# Substitutions in a minibinder against a NifU C-terminal domain protein

The target is NIF system FeS cluster assembly NifU C-terminal domain-containing protein.

Target sequence: MASKEQIEVVLEKVRAGLRSEGGDIEFVDIKDNVMYVKLKGACGTCQMSTLTMKNWVEATIKREIPEITAVQAV

Starting binder sequence: SNPVLPAASYLIHLVKLAKFMPEEEFKDMAKKQVKIILKSPKNRKLAKKLLKIIDEGLTEDNADEFARLAKKIADNQ

Co-folded model of the target and the binder:
């Protein structure tokens, strides 16, 4: 499983993209190779923006941490 | 319900993230949405223009055009 440090590095890359659109992300947990996150700010309130951001977030995390099979927003 | 509006809106937001993702990932995600729009006869011409930009590769010069085309499709709904 990816280290805590590796996860933090990947999340900072994700935050760079989200912050450019007025959003942010909070790490919640990893269970059964699924990462749970909370999308905050603009990307947490607009349904179409949220879907786009969630899909991009998931693609980025899976590329950088291959053992993660899905990302779920809580 | 009209699937073209959500697809066009997705593209408007996705193009703003293009600089934070590999080119192939942008192309894959964008093409999925353009294929939905292509199913609409009235939007097909604009959707083909979007697909041309995707196939050429997104650049600083054509990103504004991509966004404008996607917005035009959304506004036509």
């Amino acid at each position: 499983m990816a280290s805590k440090e590796q996860i933090e590095v990947v999340l900072e890359k994700v935050r760079a993209g989200l912050r450019s659109e007025g959003g942010d992300i909070e790490f919640v947990d990893i269970k059964d190779n699924v990462m749970y996150v909370k999308l905050k700010g603009a990307c947490g309130t607009c349904q179409m923006s949220t879907l786009t951001m969630k899909n991009w977030v998931e693609a980025t995390i899976k590329r950088e941490i291959p053992e993660i099979t899905a990302v779920q927003a809580v | 319900s009209n699937p073209v509006l959500p697809a066009a809106s997705y593209l408007i937001h996705l193009v703003k993230l293009a600089k934070f993702m590999p080119e192939e990932e942008f192309k894959d995600m964008a093409k999925k949405q353009v294929k939905i729009i292509l199913k609409s006869p009235k939007n097909r011409k604009l959707a083909k223009k979007l697909l041309k930009i995707i196939d050429e590769g997104l650049t600083e010069d054509n990103a504004d055009e991509f966004a404008r085309l996607a917005k035009k499709i959304a506004d036509n709904q």

All structures and binding outcomes here are predicted by computer, and none has been measured.

## Step 1: H to R at position 13, K to R at 16, L to F at 17, E to P at 25

Together, these substitutions greatly underperform the starting design, our first baseline, in silico. In that baseline, the binder's first helix sets H13 against target S49 and T52, K16 against target E21, and L17 against target G17, M53 and W56. Binder E25, in the second helix, forms a salt bridge with target R63. The variant cannot be placed reliably. Added bulk or a helix-disrupting proline could be responsible.

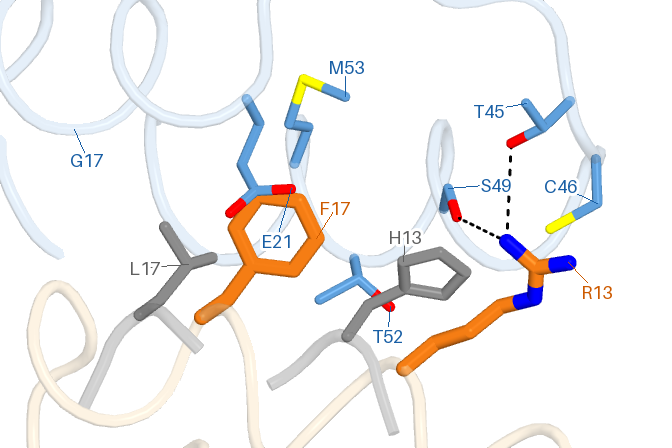
L to F at 17 and H to R at 13, with old side chains gray, new ones orange, and target residues, including S49, T52 and M53, blue. Each close-up shows one of several predicted models, with close polar atoms joined by dashes; a bond that most other predictions lack is treated as absent in the text.

## Step 2: F to L at position 20, M to V at 29

This pair is predicted to bind far more weakly. Binder F20, on the first helix, lies against target A16, G17, S20 and W56, while binder M29, on the second, touches target N55. Both replacements are smaller and may leave gaps, though the variant's position is too uncertain to show this.

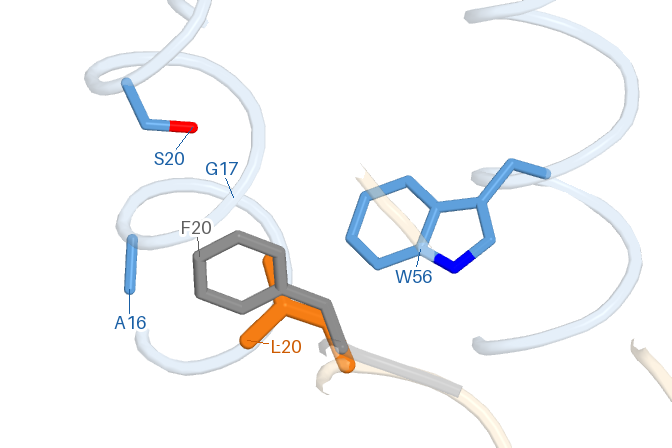
F to L at 20, beside target A16, G17, S20 and W56.

## Step 3: F to I at position 20

Predicted binding is much weaker with this substitution alone, and no dependable complex emerges. Isoleucine is still hydrophobic, so shape probably matters: a flat ring can lie close over target G17, which has no side chain, and also reach target W56. A short, branched side chain may be unable to do both.

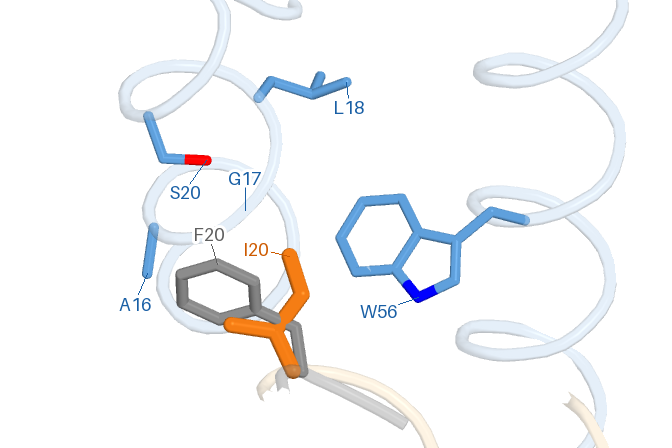
F to I at 20, overlaid on the baseline pose near target G17 and W56.

## Step 4: Y to D at position 10, M to W at 21

The variant underperforms badly in silico. Binder Y10, on the first helix, contacts target L51 and T52 and hydrogen-bonds to target N55. Binder M21, in a loop, touches target W56. Aspartate may bring charge to a partly nonpolar surface, and tryptophan may crowd the loop, but neither has trustworthy new contacts.

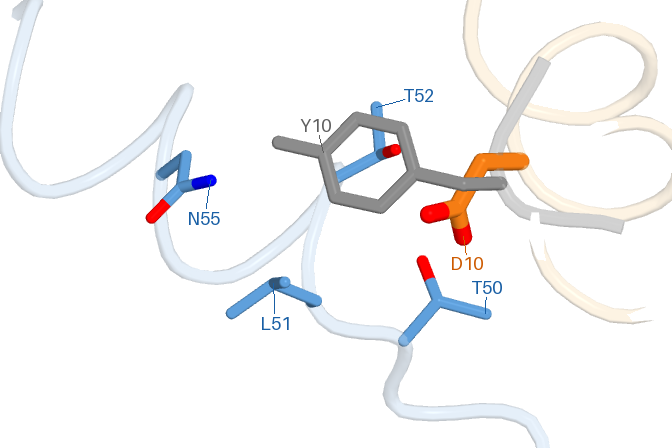
Y to D at 10, near target L51, T52 and N55.

## Step 5: S to T at position 9

Predicted binding is essentially unchanged. Either side chain at this first-helix position rests against target M48, and binder Y10 now reaches that methionine too. The extra methyl group seems tolerated without benefit, so the baseline keeps serine.

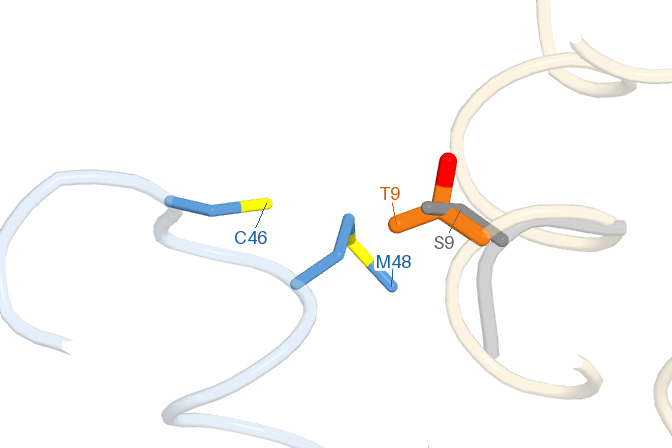
S to T at 9, with target C46 and M48.

## Step 6: L to V at position 17, F to S at 20

These substitutions are predicted to weaken binding. Both shrink side chains that meet target G17 and W56 in the baseline. Lost hydrophobic surface is a plausible cause, although the variant's placement is unresolved.

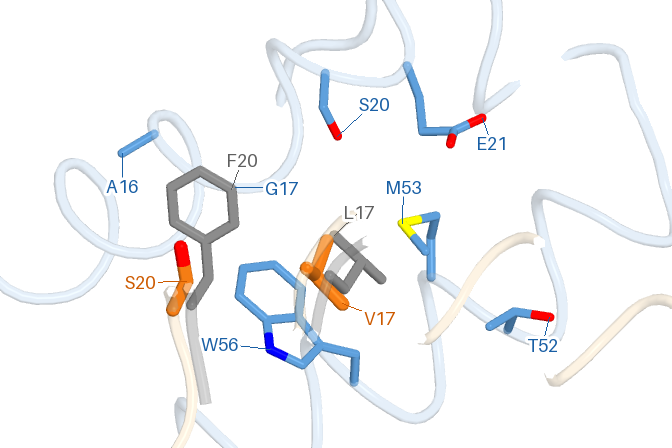
L to V at 17 and F to S at 20, near target G17, M53 and W56.

## Step 7: P to N at position 6, E to M at 25

This design outperforms the baseline in silico and replaces it, carrying both substitutions forward. Binder N6 touches target M48, as proline did. Position 25 trades its salt bridge with target R63 for a nonpolar contact with target A59, which suits methionine's flexible, hydrophobic chain. Binder H13 also gains contact with target C46 and M48. Either substitution, or both, could account for the improvement.

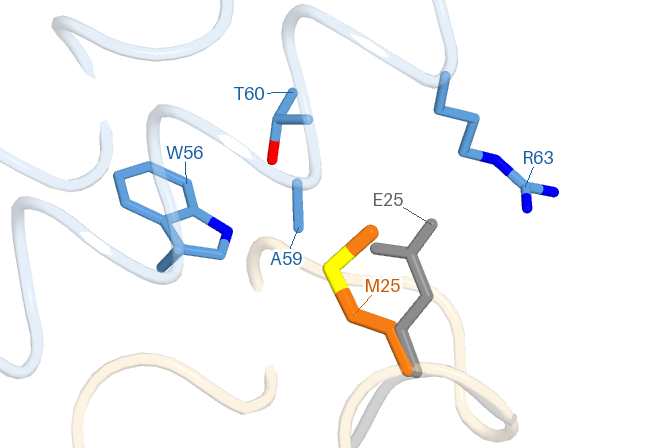
E to M at 25, among target W56, A59, T60 and R63.

## Step 8: F to L at position 20, P to K at 22

Against the new baseline, predicted binding is far weaker, with no convincing bound arrangement. The ring at binder position 20 is lost again. Binder P22, a loop residue touching target R63, becomes a lysine whose positive charge might repel that arginine.

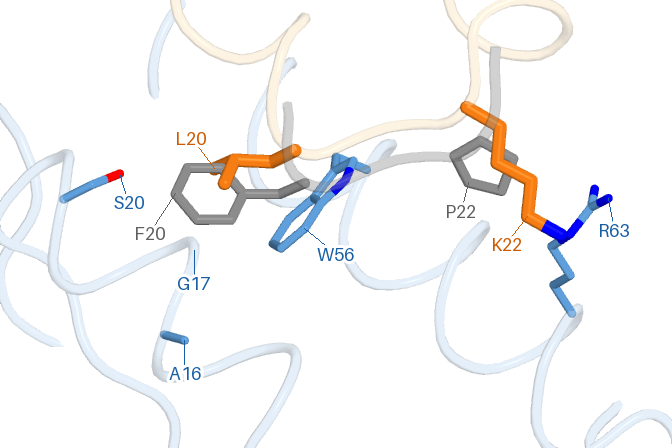
F to L at 20 and P to K at 22, with target G17, W56 and R63.

## Step 9: H to Y at position 13, K to Q at 16, L to F at 17, F to S at 20

In silico, this combination underperforms by a wide margin. It enlarges the binder residues facing target T52 and M53, removes a positive charge beside target E21, and takes a ring away from target W56. The helix may no longer fit, but without a reliable complex the causes cannot be separated.

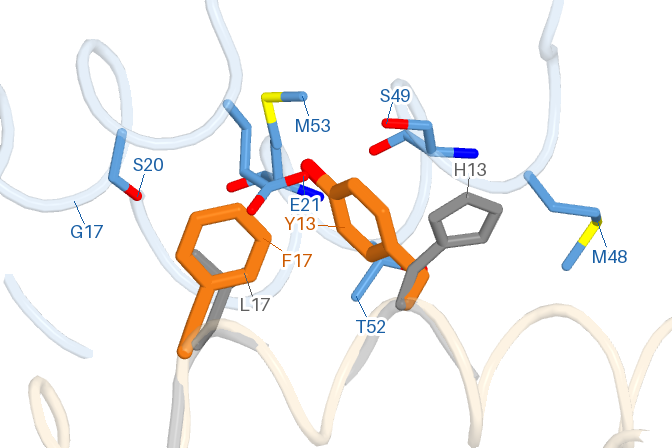
H to Y at 13 and L to F at 17, superimposed on the baseline pose near target S49, T52 and M53.

## Step 10: H to R at position 13, M to P at 25

Much weaker binding is predicted, and the new contacts are uncertain. Arginine may fit poorly where binder H13 meets target C46, M48, S49 and T52. Proline, lacking a backbone amide hydrogen, may distort the second helix where binder M25 meets target A59.

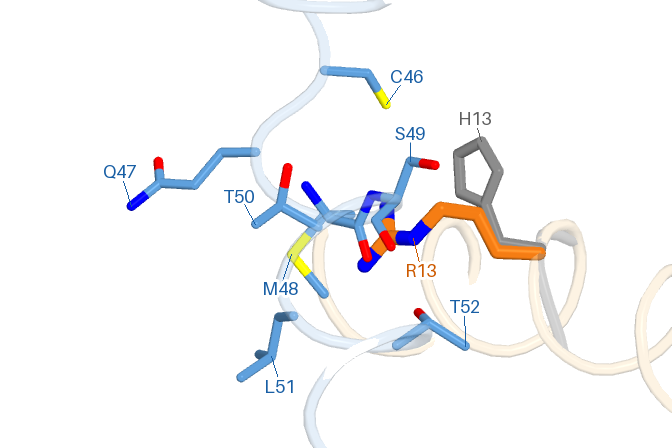
H to R at 13, laid onto the baseline pose beside target C46, M48, S49 and T52.

## Step 11: Y to K at position 10, L to V at 17

The pair strongly underperforms in silico and finds no clear position on the target. In the baseline, binder Y10 covers target M48, L51 and T52, a largely nonpolar patch that may disfavor lysine's charge. Valine may also fall short of target M53 and W56.

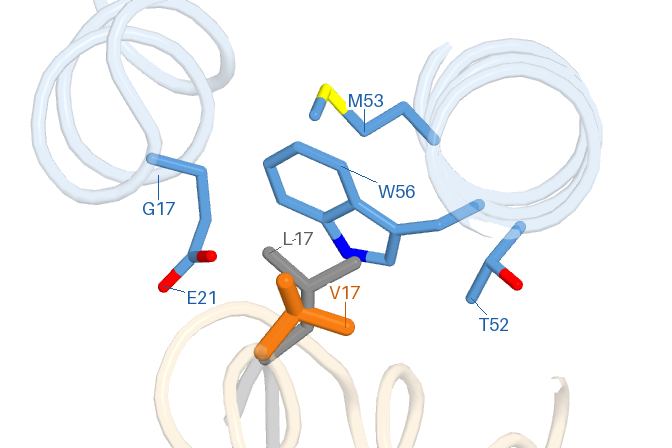
L to V at 17, overlaid on the baseline pose near target G17, M53 and W56.

## Step 12: Y to H at position 10, F to T at 20

This variant is predicted to bind much more weakly. Two large aromatic side chains become smaller and more polar, plausibly covering less of target L51 and W56. The modelled complex is too uncertain to confirm that.

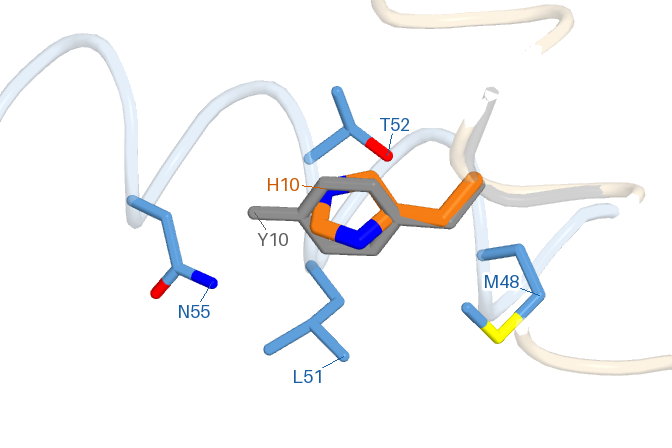
Y to H at 10, placed on the baseline pose with target M48, L51, T52 and N55.

## Step 13: K to R at position 16, F to L at 20, M to L at 21, M to E at 25

Predicted binding weakens sharply, leaving no credible pose. The replaced residues touched target E21, W56 and A59, among others. Loss of binder F20 is a reasonable suspect given step 3, but the other substitutions may contribute.

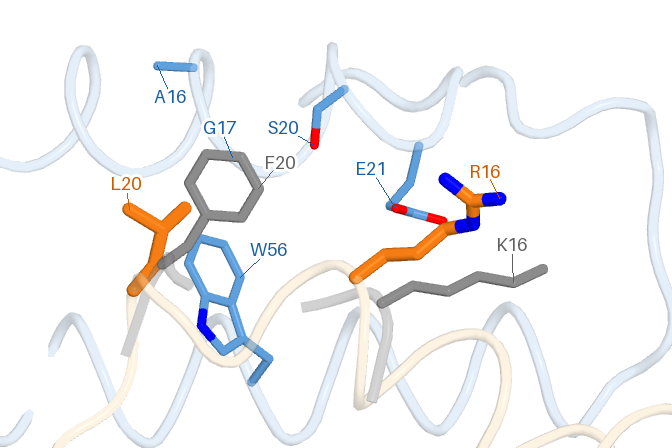
F to L at 20 and K to R at 16, near target G17, E21 and W56.

## Step 14: Y to L at position 10

On its own, this substitution underperforms in silico. Leucine keeps tyrosine's contacts with target M48, L51 and T52, but its side chain cannot hydrogen-bond to target N55. Binder H13 also loses touch with target C46. These losses may explain the drop, and the baseline keeps tyrosine.

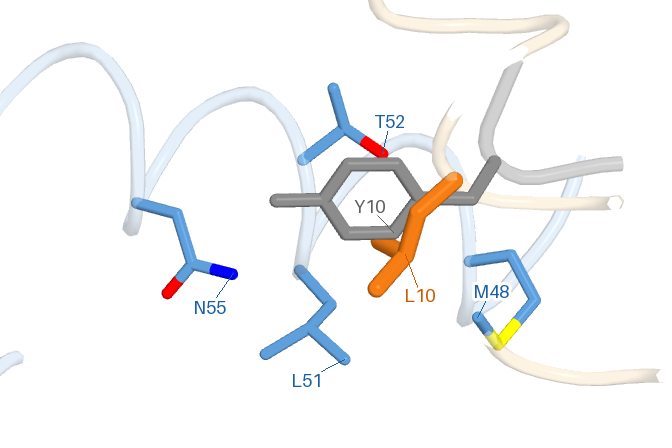
Y to L at 10, facing target M48, L51, T52 and N55.

## Step 15: E to D at position 24

The variant is predicted to bind more tightly and becomes the baseline. Binder E24, in the second helix, had no consistent target partner, whereas D24 forms a salt bridge with target R63. The charge is the same, so the shorter side chain probably positions it better. The gain comes despite binder H13 losing contact with target C46, and binder P22 with target R63.

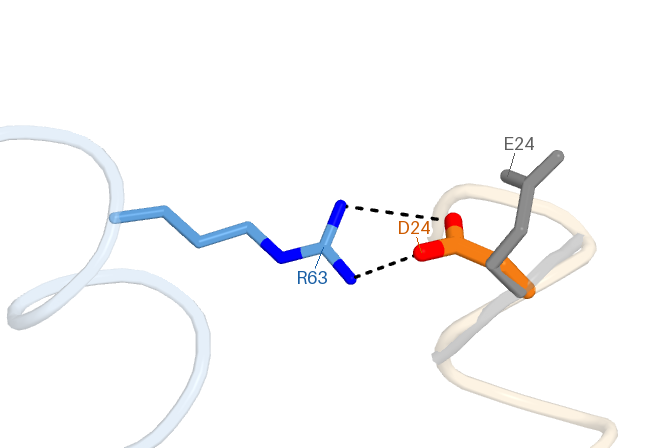
E to D at 24, beside target R63.

## Step 16: Y to F at position 10, H to R at 13

Weaker binding is predicted for this pair. Binder F10 touches target T52 and N55, but loses the hydrogen bond and the contacts with target M48 and L51. Binder R13 keeps target S49 and T52 while giving up M48, and binder L14 leaves target T52. Thinner coverage of this target helix may be the cause.

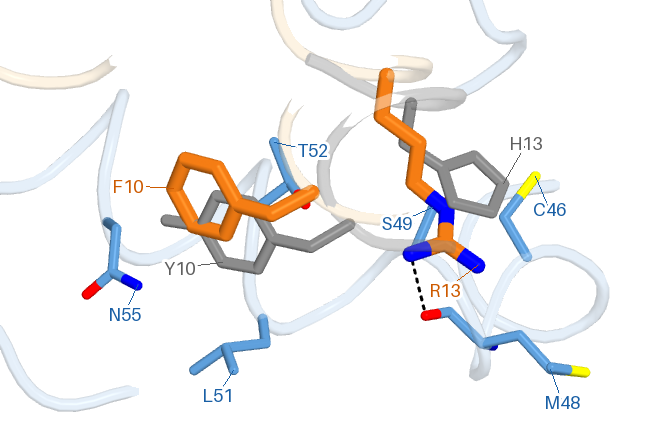
H to R at 13 and Y to F at 10, with target M48, S49, T52 and N55.

## Step 17: Y to L at position 10, L to I at 17, D to E at 28, N to S at 43

This set outperforms the baseline in silico, and all four substitutions are kept. Binder L10 retains target M48, L51 and T52 without the hydrogen bond to N55. Binder I17 holds target M53 and W56 but no longer meets G17. Binder E28, in the second helix, just grazes target R63, where aspartate made no lasting contact. Position 43, in the third helix, has no regular target partner before or after.

The contacts do not explain the gain. Since leucine at 10 underperformed alone in step 14, the other substitutions or the changed baseline presumably compensate.

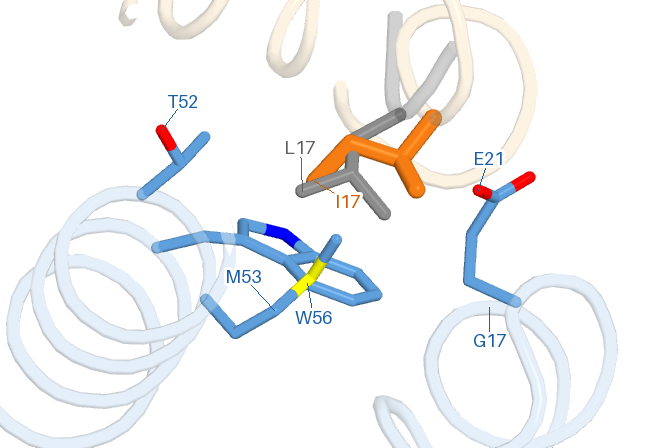
L to I at 17, near target G17, M53 and W56.

## Step 18: L to F at position 10, L to F at 14, I to F at 17, M to Q at 29

The design is predicted to bind far more weakly, and its placement is unclear. Three new rings on the first helix may crowd the surface around target T52 and M53. Glutamine also adds polarity where binder M29 met target N55 and W56. The baseline stands.

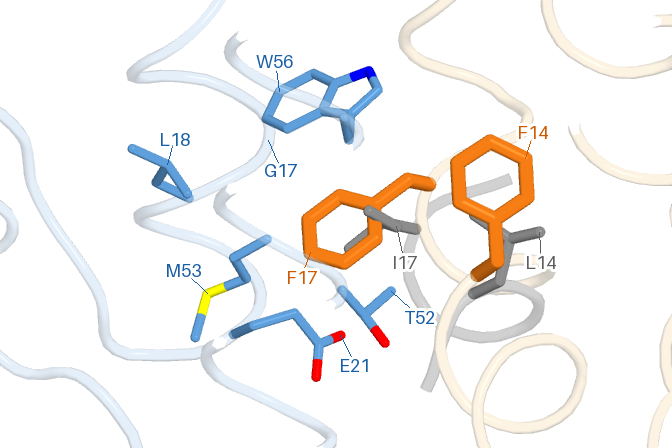
I to F at 17 and L to F at 14, near target T52, M53 and W56.

## The resulting design

The best design comes from step 17 and far outperforms the start in silico, with a confidently predicted interface. It carries N6, L10, I17, D24, M25, E28 and S43.

Final binder sequence: SNPVLNAASLLIHLVKIAKFMPEDMFKEMAKKQVKIILKSPKSRKLAKKLLKIIDEGLTEDNADEFARLAKKIADNQ

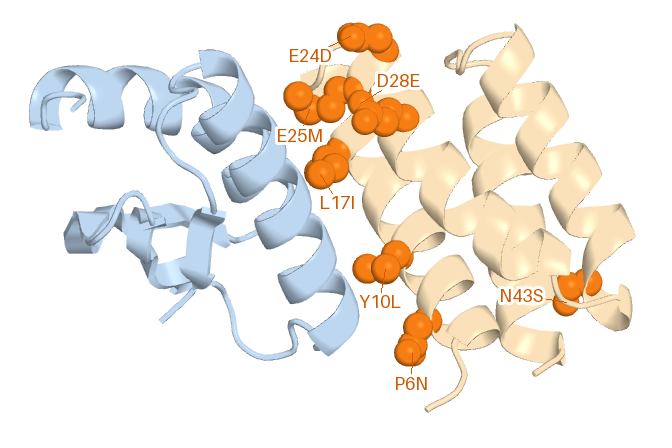
The final complex, with the target pale blue, the binder pale orange, and side chains that differ from the start as orange spheres.

## What this target wants from a binder

The predictions favor a mostly hydrophobic helical face, with phenylalanine at binder position 20 against target G17 and W56. Every variant lacking it underperforms, although only isoleucine was tried alone. Nearby, they favor leucine or isoleucine at binder position 17 for target M53 and W56, and histidine at 13 for target M48, S49 and T52. Binder position 10 suits a side chain covering target M48, L51 and T52: tyrosine, or leucine in the final combination.

Around this core, the best design keeps binder N6 and S9 on target M48, L14 on target T52, and K16 beside target E21. Binder methionines at 21 and 29 meet target W56, and the one at 25 meets target A59 and R63. Aspartate at binder position 24, paired with target R63, is the only gain traced to a single substitution.

The predictions disfavor designs with charge at binder position 10, arginine or tyrosine at 13, phenylalanine or valine at 17, or proline at 25. These were tried only alongside other substitutions, so each warning is less certain than the case for keeping F20.